# Side-chain substitutions in a nanobody against a DUF5642 domain-containing protein

The site on this DUF5642 domain-containing protein from Mycobacteriaceae posed a mixed chemical problem. Its strands carry glycines, aliphatic side chains and charged groups close together, bordered by loops and a helix, so a binder has to cover nonpolar surface while compensating for the water it strips from polar atoms.

Target sequence: MVAALVLLAGSLAGCSTSETLTSGSPAASPDASPPPVDLARLADLKDDFPPGLTPEPAAPTKVGSKWAYLVGDIVSSGKPFNVDPPACRSLLQPVTADGDADKAGIGAGGPQPPLLGVGVTTPVSVPVPLPPTDCDRMTFEVEGAVPDGTVERLSAPTVDRATTYGLKVIYDAGVEYHYVAILDGRTYVEVVARMAPDFQPDPLLPDLLTKAVTAIRR

Starting nanobody (VHH) sequence: EVQLVESGGRLVRTGGSLRLSCAASGRHGVINIEGWFRQAPGKEREVVAAIVNKYEWALHADFVKGRFTISRDNAKNTVYLQMNSLKPEDTAVYYCAAGLEWDFLDTKFYWGQGTQVTVSS

Modelled complex:
Amino acid sequence: MVAALVLLAGSLAGCSTSETLTSGSPAASPDASPPPVDLARLADLKDDFPPGLTPEPAAPTKVGSKWAYLVGDIVSSGKPFNVDPPACRSLLQPVTADGDADKAGIGAGGPQPPLLGVGVTTPVSVPVPLPPTDCDRMTFEVEGAVPDGTVERLSAPTVDRATTYGLKVIYDAGVEYHYVAILDGRTYVEVVARMAPDFQPDPLLPDLLTKAVTAIRR
Amino acid sequence: EVQLVESGGRLVRTGGSLRLSCAASGRHGVINIEGWFRQAPGKEREVVAAIVNKYEWALHADFVKGRFTISRDNAKNTVYLQMNSLKPEDTAVYYCAAGLEWDFLDTKFYWGQGTQVTVSS
């Protein structure tokens, strides 16, 4: 039943004869949409995980309204939180999304370390501009039983038409790494790692971020 | 508070298949990981498979890869474990689990009551 409706939606593309695709050079509009990304290609990263971690891709699916509040959440598990300095808060919640957004992932490990994975969500919104520099160190406090912690900003690769950054989140119990890319203001890519205490994120995590972007942009 | 109810455990022959279901209910707003654990008599509880909800990564222990598949129906708030090619060593109580917001290192899980899976020769 739903599959038949998907087939009808596919007819929107029609043969390339649609004027929507070929009849005009884009009008050089500042509102012109960037090229779409292909989330299914995230599975191409399966050979880029380190030995001992065998990744499993997740096919693209909807975020779902029940889970949309977790998109872009780095530290708070959806709870209210404060950041010092306050201007740095958007680095810990860079995007939001609706349940109708698409997501995909590829990850390895279990609920406990080691865990390494890549997630992509599109479309997302960037409700508060990200600070381009500063915020080398931050602290955060989360309401309820969610742990507080310290965050160090890490260097991330330069990616065309994207904002990128890395974070080392430090809890009493251990460390979690996040590398973020926001492509064209609408596609959120995140590499997340919880690894052994002696783990070094560079070059593995920045390289996975770059490879993820390359894969979904092909 | 989260309540988890497993179903589907039963006796099955070697090589058979089962599908376990875990329905979640109650107030939860903060569940980052959902998964299946098992405990055989005299053994430690071990992870079988998990989904990282934020990204929907489906992760499987090496001893079940290729045989078991975890999945989730977001509309029904239900997690499934499809178990194929069952072996006698898969005999255990299977627990659904949900990990909360601070699941780093000492993951705090809510647990279901467990469902018995018995694989006979």

Residues are numbered sequentially along each chain, not by an antibody scheme. All structures were computed, and each effect came from comparing predicted interfaces rather than from measurement. Each candidate was compared with the baseline, the best design up to that point.

## CDR3 position 104 and CDR2 position 55

Variant p.Phe104Tyr showed a predicted gain in affinity and became the baseline. The binder's Phe104 had rested against target Ala173 and Arg194, whereas the tyrosine retained only Arg194. The added hydroxyl had no evident hydrogen-bond partner, so the contacts did not explain the gain.

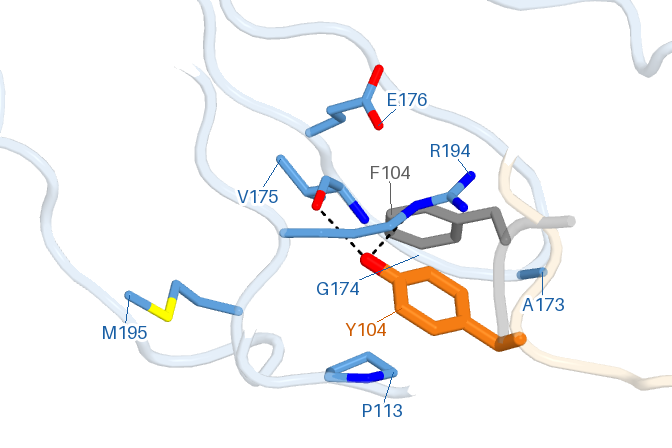
The p.Phe104Tyr substitution near target Ala173, Glu176 and Arg194, with the old side chain gray, the new one orange and target residues blue. In every panel, a dashed line is a polar contact in that particular model; the discussion ignores those that don't recur across predictions.

The p.Tyr55Leu substitution severely compromised predicted affinity and was dropped. In CDR2, Tyr55 had hydrogen-bonded to target Glu190 and lain against both that residue and Val192. The leucine candidate could not be placed reliably on the target. Leucine is hydrophobic but has neither ring nor hydroxyl, which suggested that nonpolar bulk alone was insufficient here.

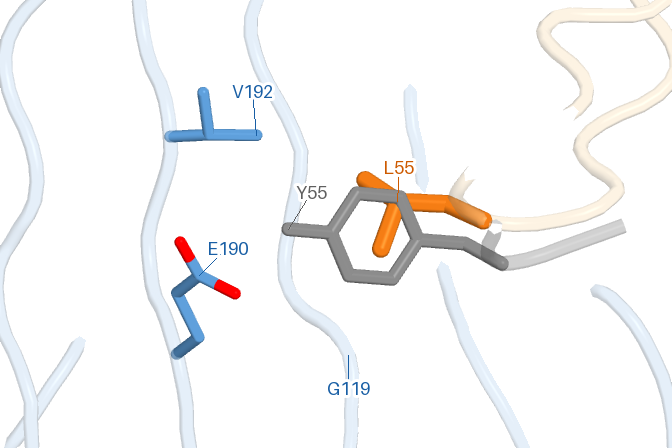
The p.Tyr55Leu substitution beside target Gly119, Glu190 and Val192.

The next candidate carried p.Tyr104Glu, and the predicted outcome for binding was a steep decline. Tyr104, which was retained, had leaned on target Arg194, while the glutamate candidate had no dependable binding geometry. Although a carboxylate can pair with arginine, it apparently could not replace an aromatic ring at this position.

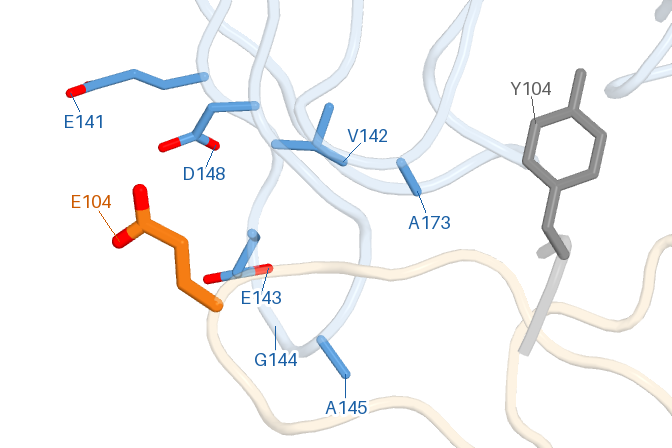
The p.Tyr104Glu variant laid onto the earlier design's pose, near target Glu141, Glu143, Ala145 and Asp148.

## CDR2 position 57 and CDR3 position 103

Per the model, binding after p.Trp57Val moved sharply downward from the baseline, which was kept. The binder's Trp57 had covered target Gly105, Ile106, Gly107, Leu115, Gly117, Val118 and Val192, and hydrogen-bonded to the Val118 backbone. With valine, the arrangement of the complex was uncertain. Glycines leave a strand surface open to a broad, flat ring, and valine was probably too small to fill that space.

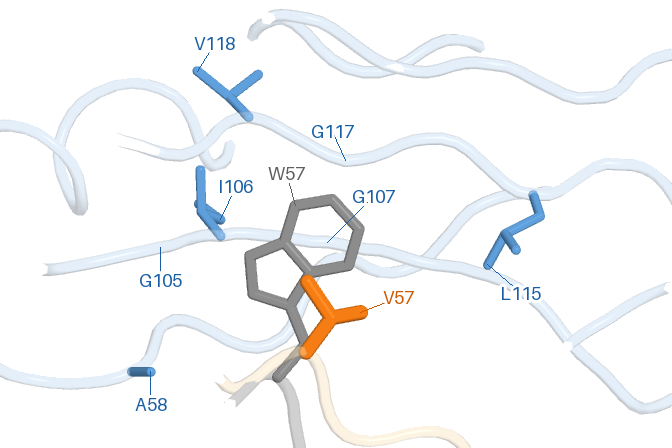
The p.Trp57Val substitution over target Gly105, Gly107, Leu115 and Val118.

The p.Asp103Lys substitution seemed to help predicted binding and was carried forward. The binder's Asp103 had only grazed target Pro111, whereas the lysine lay against target Tyr171 and formed a salt bridge with Glu176. Its length and positive charge plausibly suited that aromatic and acidic pair.

Elsewhere, binder Lys54 gained packing against target Asp73, and binder Glu56 against target Ala104. Binder Glu101 left target Val146 and approached the like-charged Asp73, while binder Tyr104 lost contact with Arg194.

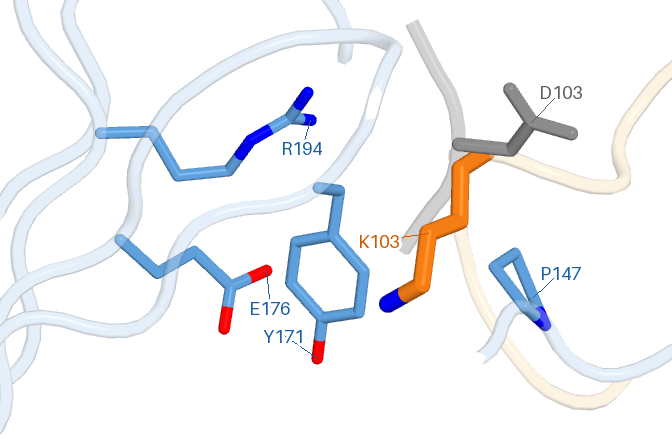
The p.Asp103Lys substitution among target Pro147, Tyr171, Glu176 and Arg194.

When placed in the baseline, p.Trp57Ile caused a large unfavorable shift in modelled binding and was set aside. The tryptophan's broad strand contact and its bond to the target Val118 backbone gave way to a complex that could not be modelled with confidence. As with valine, a branched aliphatic chain appeared unable to stand in for the indole's flat face and NH donor.

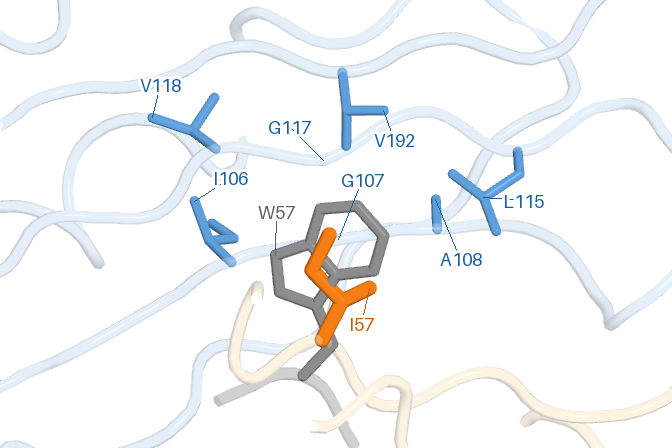
The p.Trp57Ile substitution over target Ile106, Gly107, Gly117 and Val118.

## CDR3 positions 104 and 102, and CDR2 position 54

Variant p.Tyr104Asp showed a predicted loss in affinity and was not kept. In this baseline, binder Tyr104 sat against target loop residues Val146 and Pro147, but aspartate only brushed Ala145 and Pro147. Binder Leu59 gained contact with target Gly110 and Leu115, and binder Glu101 moved clear of target Asp73, yet these shifts did not compensate. Together with the glutamate result, this suggested that the position favored a ring over an acid.

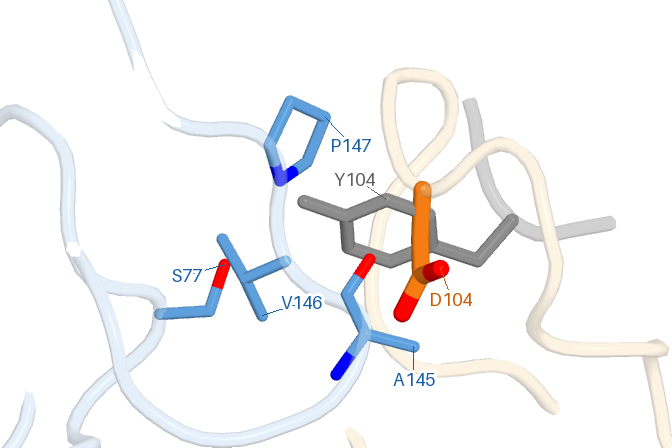
The p.Tyr104Asp substitution beside target Ala145, Val146 and Pro147.

The p.Lys54Arg substitution strongly compromised computed affinity, so lysine stayed. Both CDR2 side chains touched target Leu70, formed a salt bridge with Asp73 and hydrogen-bonded to its backbone. Arginine lacked the close packing against Asp73, and binder Glu56 lost contact with target Ala104. The wider guanidinium group may have fitted poorly, but these modest differences did not account for so large a loss.

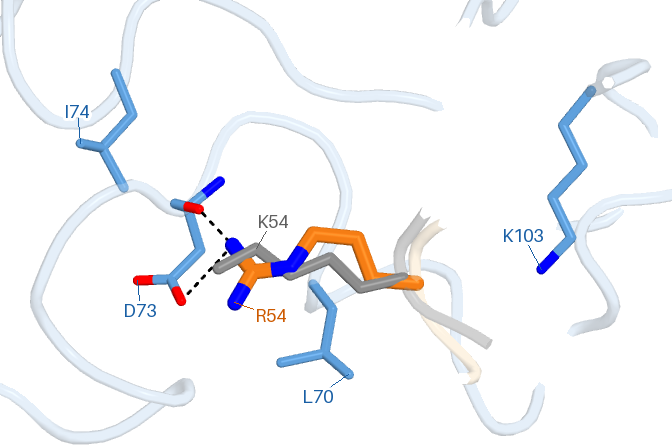
The p.Lys54Arg substitution near target Leu70, Asp73 and Ile74.

With p.Trp102Ile introduced into CDR3, the expected outcome for binding was a decline, and the baseline stood. Binder Trp102 had rested on target Pro111, whereas isoleucine met Leu115 instead. The contact between binder Glu56 and target Ala104 again disappeared. Aromatic faces often associate well with proline rings, and the aliphatic contact was probably a poorer replacement.

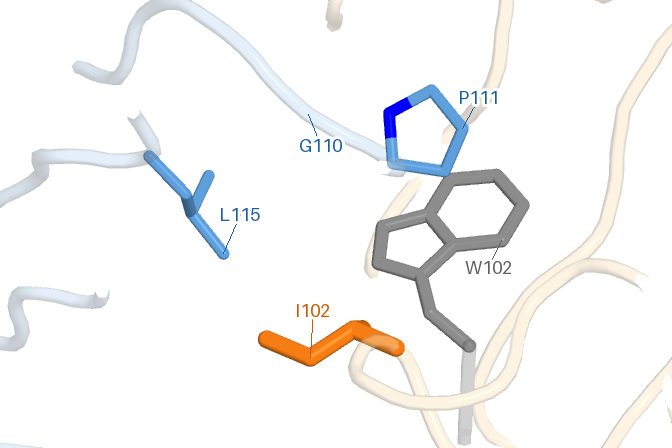
The p.Trp102Ile substitution beside target Gly110, Pro111 and Leu115.

In the model, binding after p.Trp102Ser moved downward, and tryptophan was retained. Serine gave up target Pro111 without finding a stable partner, and the nanobody shifted on the site. Binder Ala50 now met Pro111, and binder Lys103 hydrogen-bonded to the target Ile74 backbone. However, binder Ile31 lost its backbone hydrogen bond to target Trp67, and binder Asn32 and Lys54 lost their packing against target Leu70 and Asp73, respectively. A large ring at position 102 may therefore have helped to orient the binder.

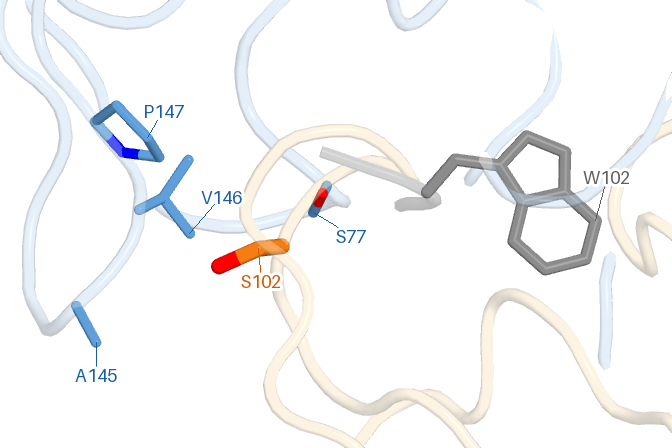
The p.Trp102Ser substitution, with the old binder laid onto the new pose, near target Ser77, Ala145, Val146 and Pro147.

## CDR2 positions 55 and 58

The p.Tyr55Phe substitution seemed to hurt predicted binding badly and was discarded. Phenylalanine still lay against target Glu190 and touched Gly119 in place of Val192, but it could not hydrogen-bond to the carboxylate. Binder Lys54 formed a salt bridge with Glu190 and lost its packing against target Leu70 and Asp73. Binder Ile31 also lost its bond to target Trp67, while binder Leu59 gained contact with Gly110. Since only a hydroxyl had been removed, its bond to Glu190 was probably central to the fit.

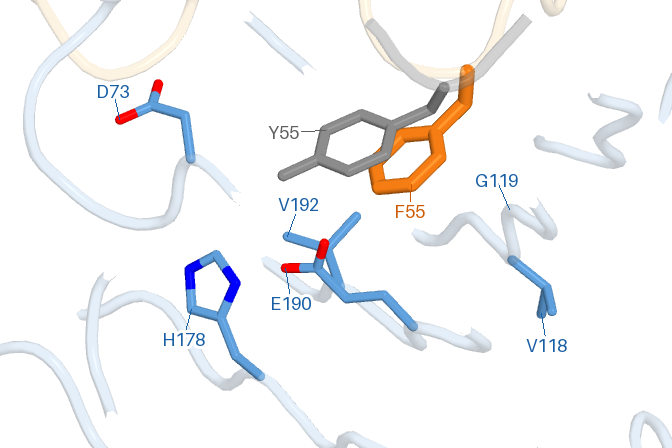
The p.Tyr55Phe substitution among target Gly119, His178, Glu190 and Val192.

When placed in the baseline, p.Ala58Phe caused a large favorable shift in modelled binding and was adopted. The binder's alanine had scarcely reached target Glu56 and Gly107, whereas phenylalanine settled against the target's own Ala58, in a loop. Neighboring binder Trp57 also gained a hydrogen bond to the target Ile106 backbone. The ring probably buried more nonpolar surface and may have seated the tryptophan better.

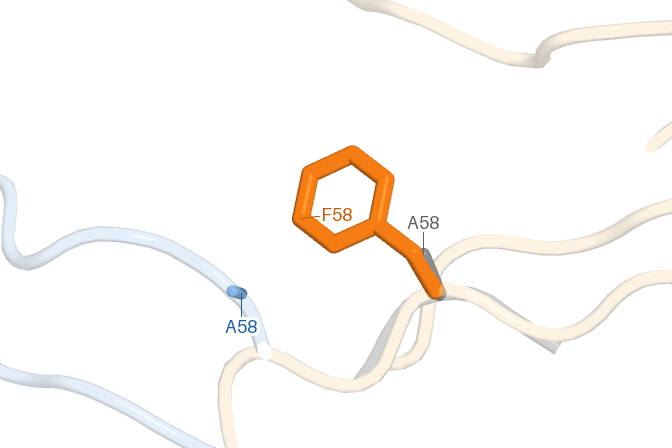
The binder's p.Ala58Phe substitution beside target Ala58.

## CDR3 position 108 and CDR2 positions 55 and 53

Variant p.Lys108Asn showed essentially no change in predicted affinity, and the baseline was kept. Binder Lys108 had lain against target Ala145, which asparagine only skimmed. That contact apparently contributed little.

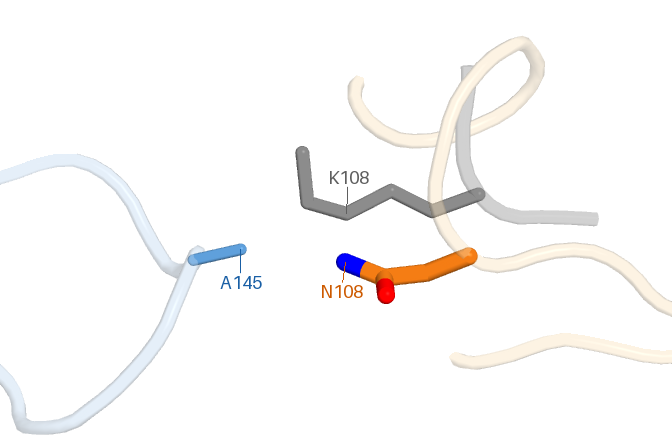
The p.Lys108Asn substitution beside target Ala145.

The p.Tyr55Gly substitution greatly compromised expected affinity and was rejected. It removed the side chain that had contacted target Gly119, Glu190 and Val192 and hydrogen-bonded to Glu190, and no trustworthy pose emerged. As with leucine and phenylalanine, the missing hydroxyl was a likely cause, perhaps compounded by lost packing and a more flexible backbone.

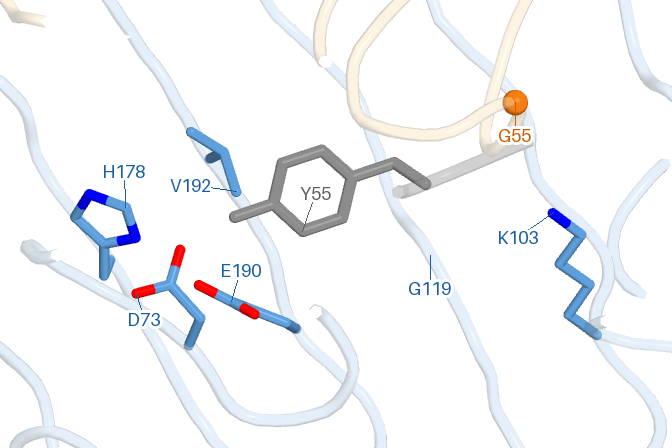
The p.Tyr55Gly variant laid onto the earlier design's pose, near target Gly119, Glu190 and Val192.

The binder next received p.Asn53Ser, and predicted binding stayed about the same, so asparagine remained. Both residues touched target Trp67 and made a backbone hydrogen bond to target Lys103. A bond from the main chain needs no particular side chain, which may explain the tolerance.

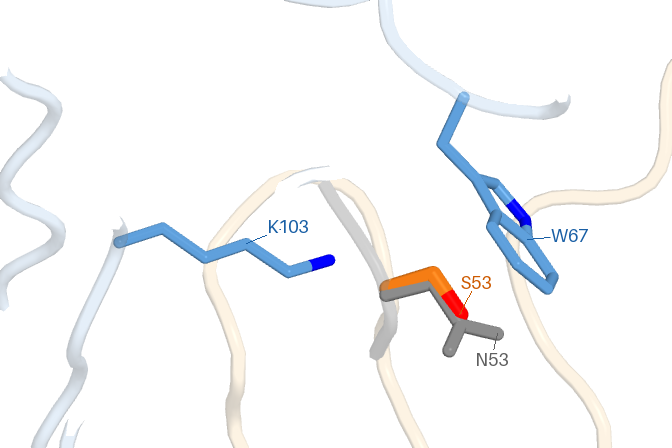
The p.Asn53Ser substitution near target Trp67 and Lys103.

## The whole interface

The best design combined p.Ala58Phe, p.Asp103Lys and p.Phe104Tyr, and its predicted binding was far better than that of the starting nanobody.

Final sequence: EVQLVESGGRLVRTGGSLRLSCAASGRHGVINIEGWFRQAPGKEREVVAAIVNKYEWFLHADFVKGRFTISRDNAKNTVYLQMNSLKPEDTAVYYCAAGLEWKYLDTKFYWGQGTQVTVSS

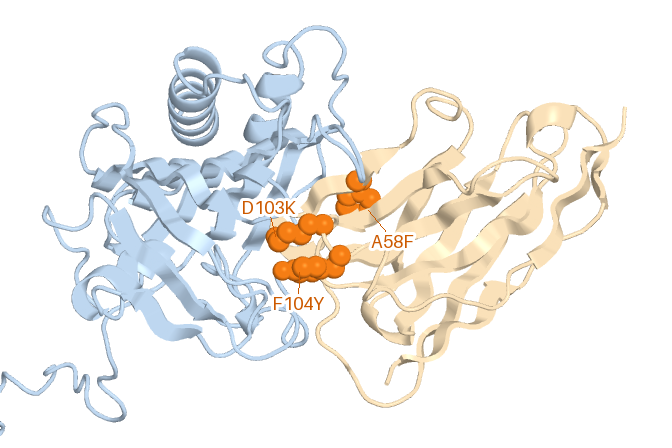
The final complex, with the target pale blue, the binder pale orange and the side chains that differ from the start as orange spheres.

The predictions favored an interface anchored by CDR2. On the binder, this meant a tryptophan at 57 across the glycine-rich strands, a tyrosine at 55 offering its hydroxyl to target Glu190, a lysine at 54 against target Asp73, and a phenylalanine at 58 reaching target Ala58. In CDR3, they favored a tryptophan at 102 on target Pro111, a lysine at 103 paired with target Glu176, and a tyrosine at 104 beside target Val146 and Pro147.

Binder positions 53 and 108 each tolerated a smaller polar residue. The predictions argued against smaller, nonaromatic side chains at 55, 57 and 102, and against acids at 103 and 104. They also disfavored two substitutions usually considered conservative: arginine for lysine at 54 and phenylalanine for tyrosine at 55.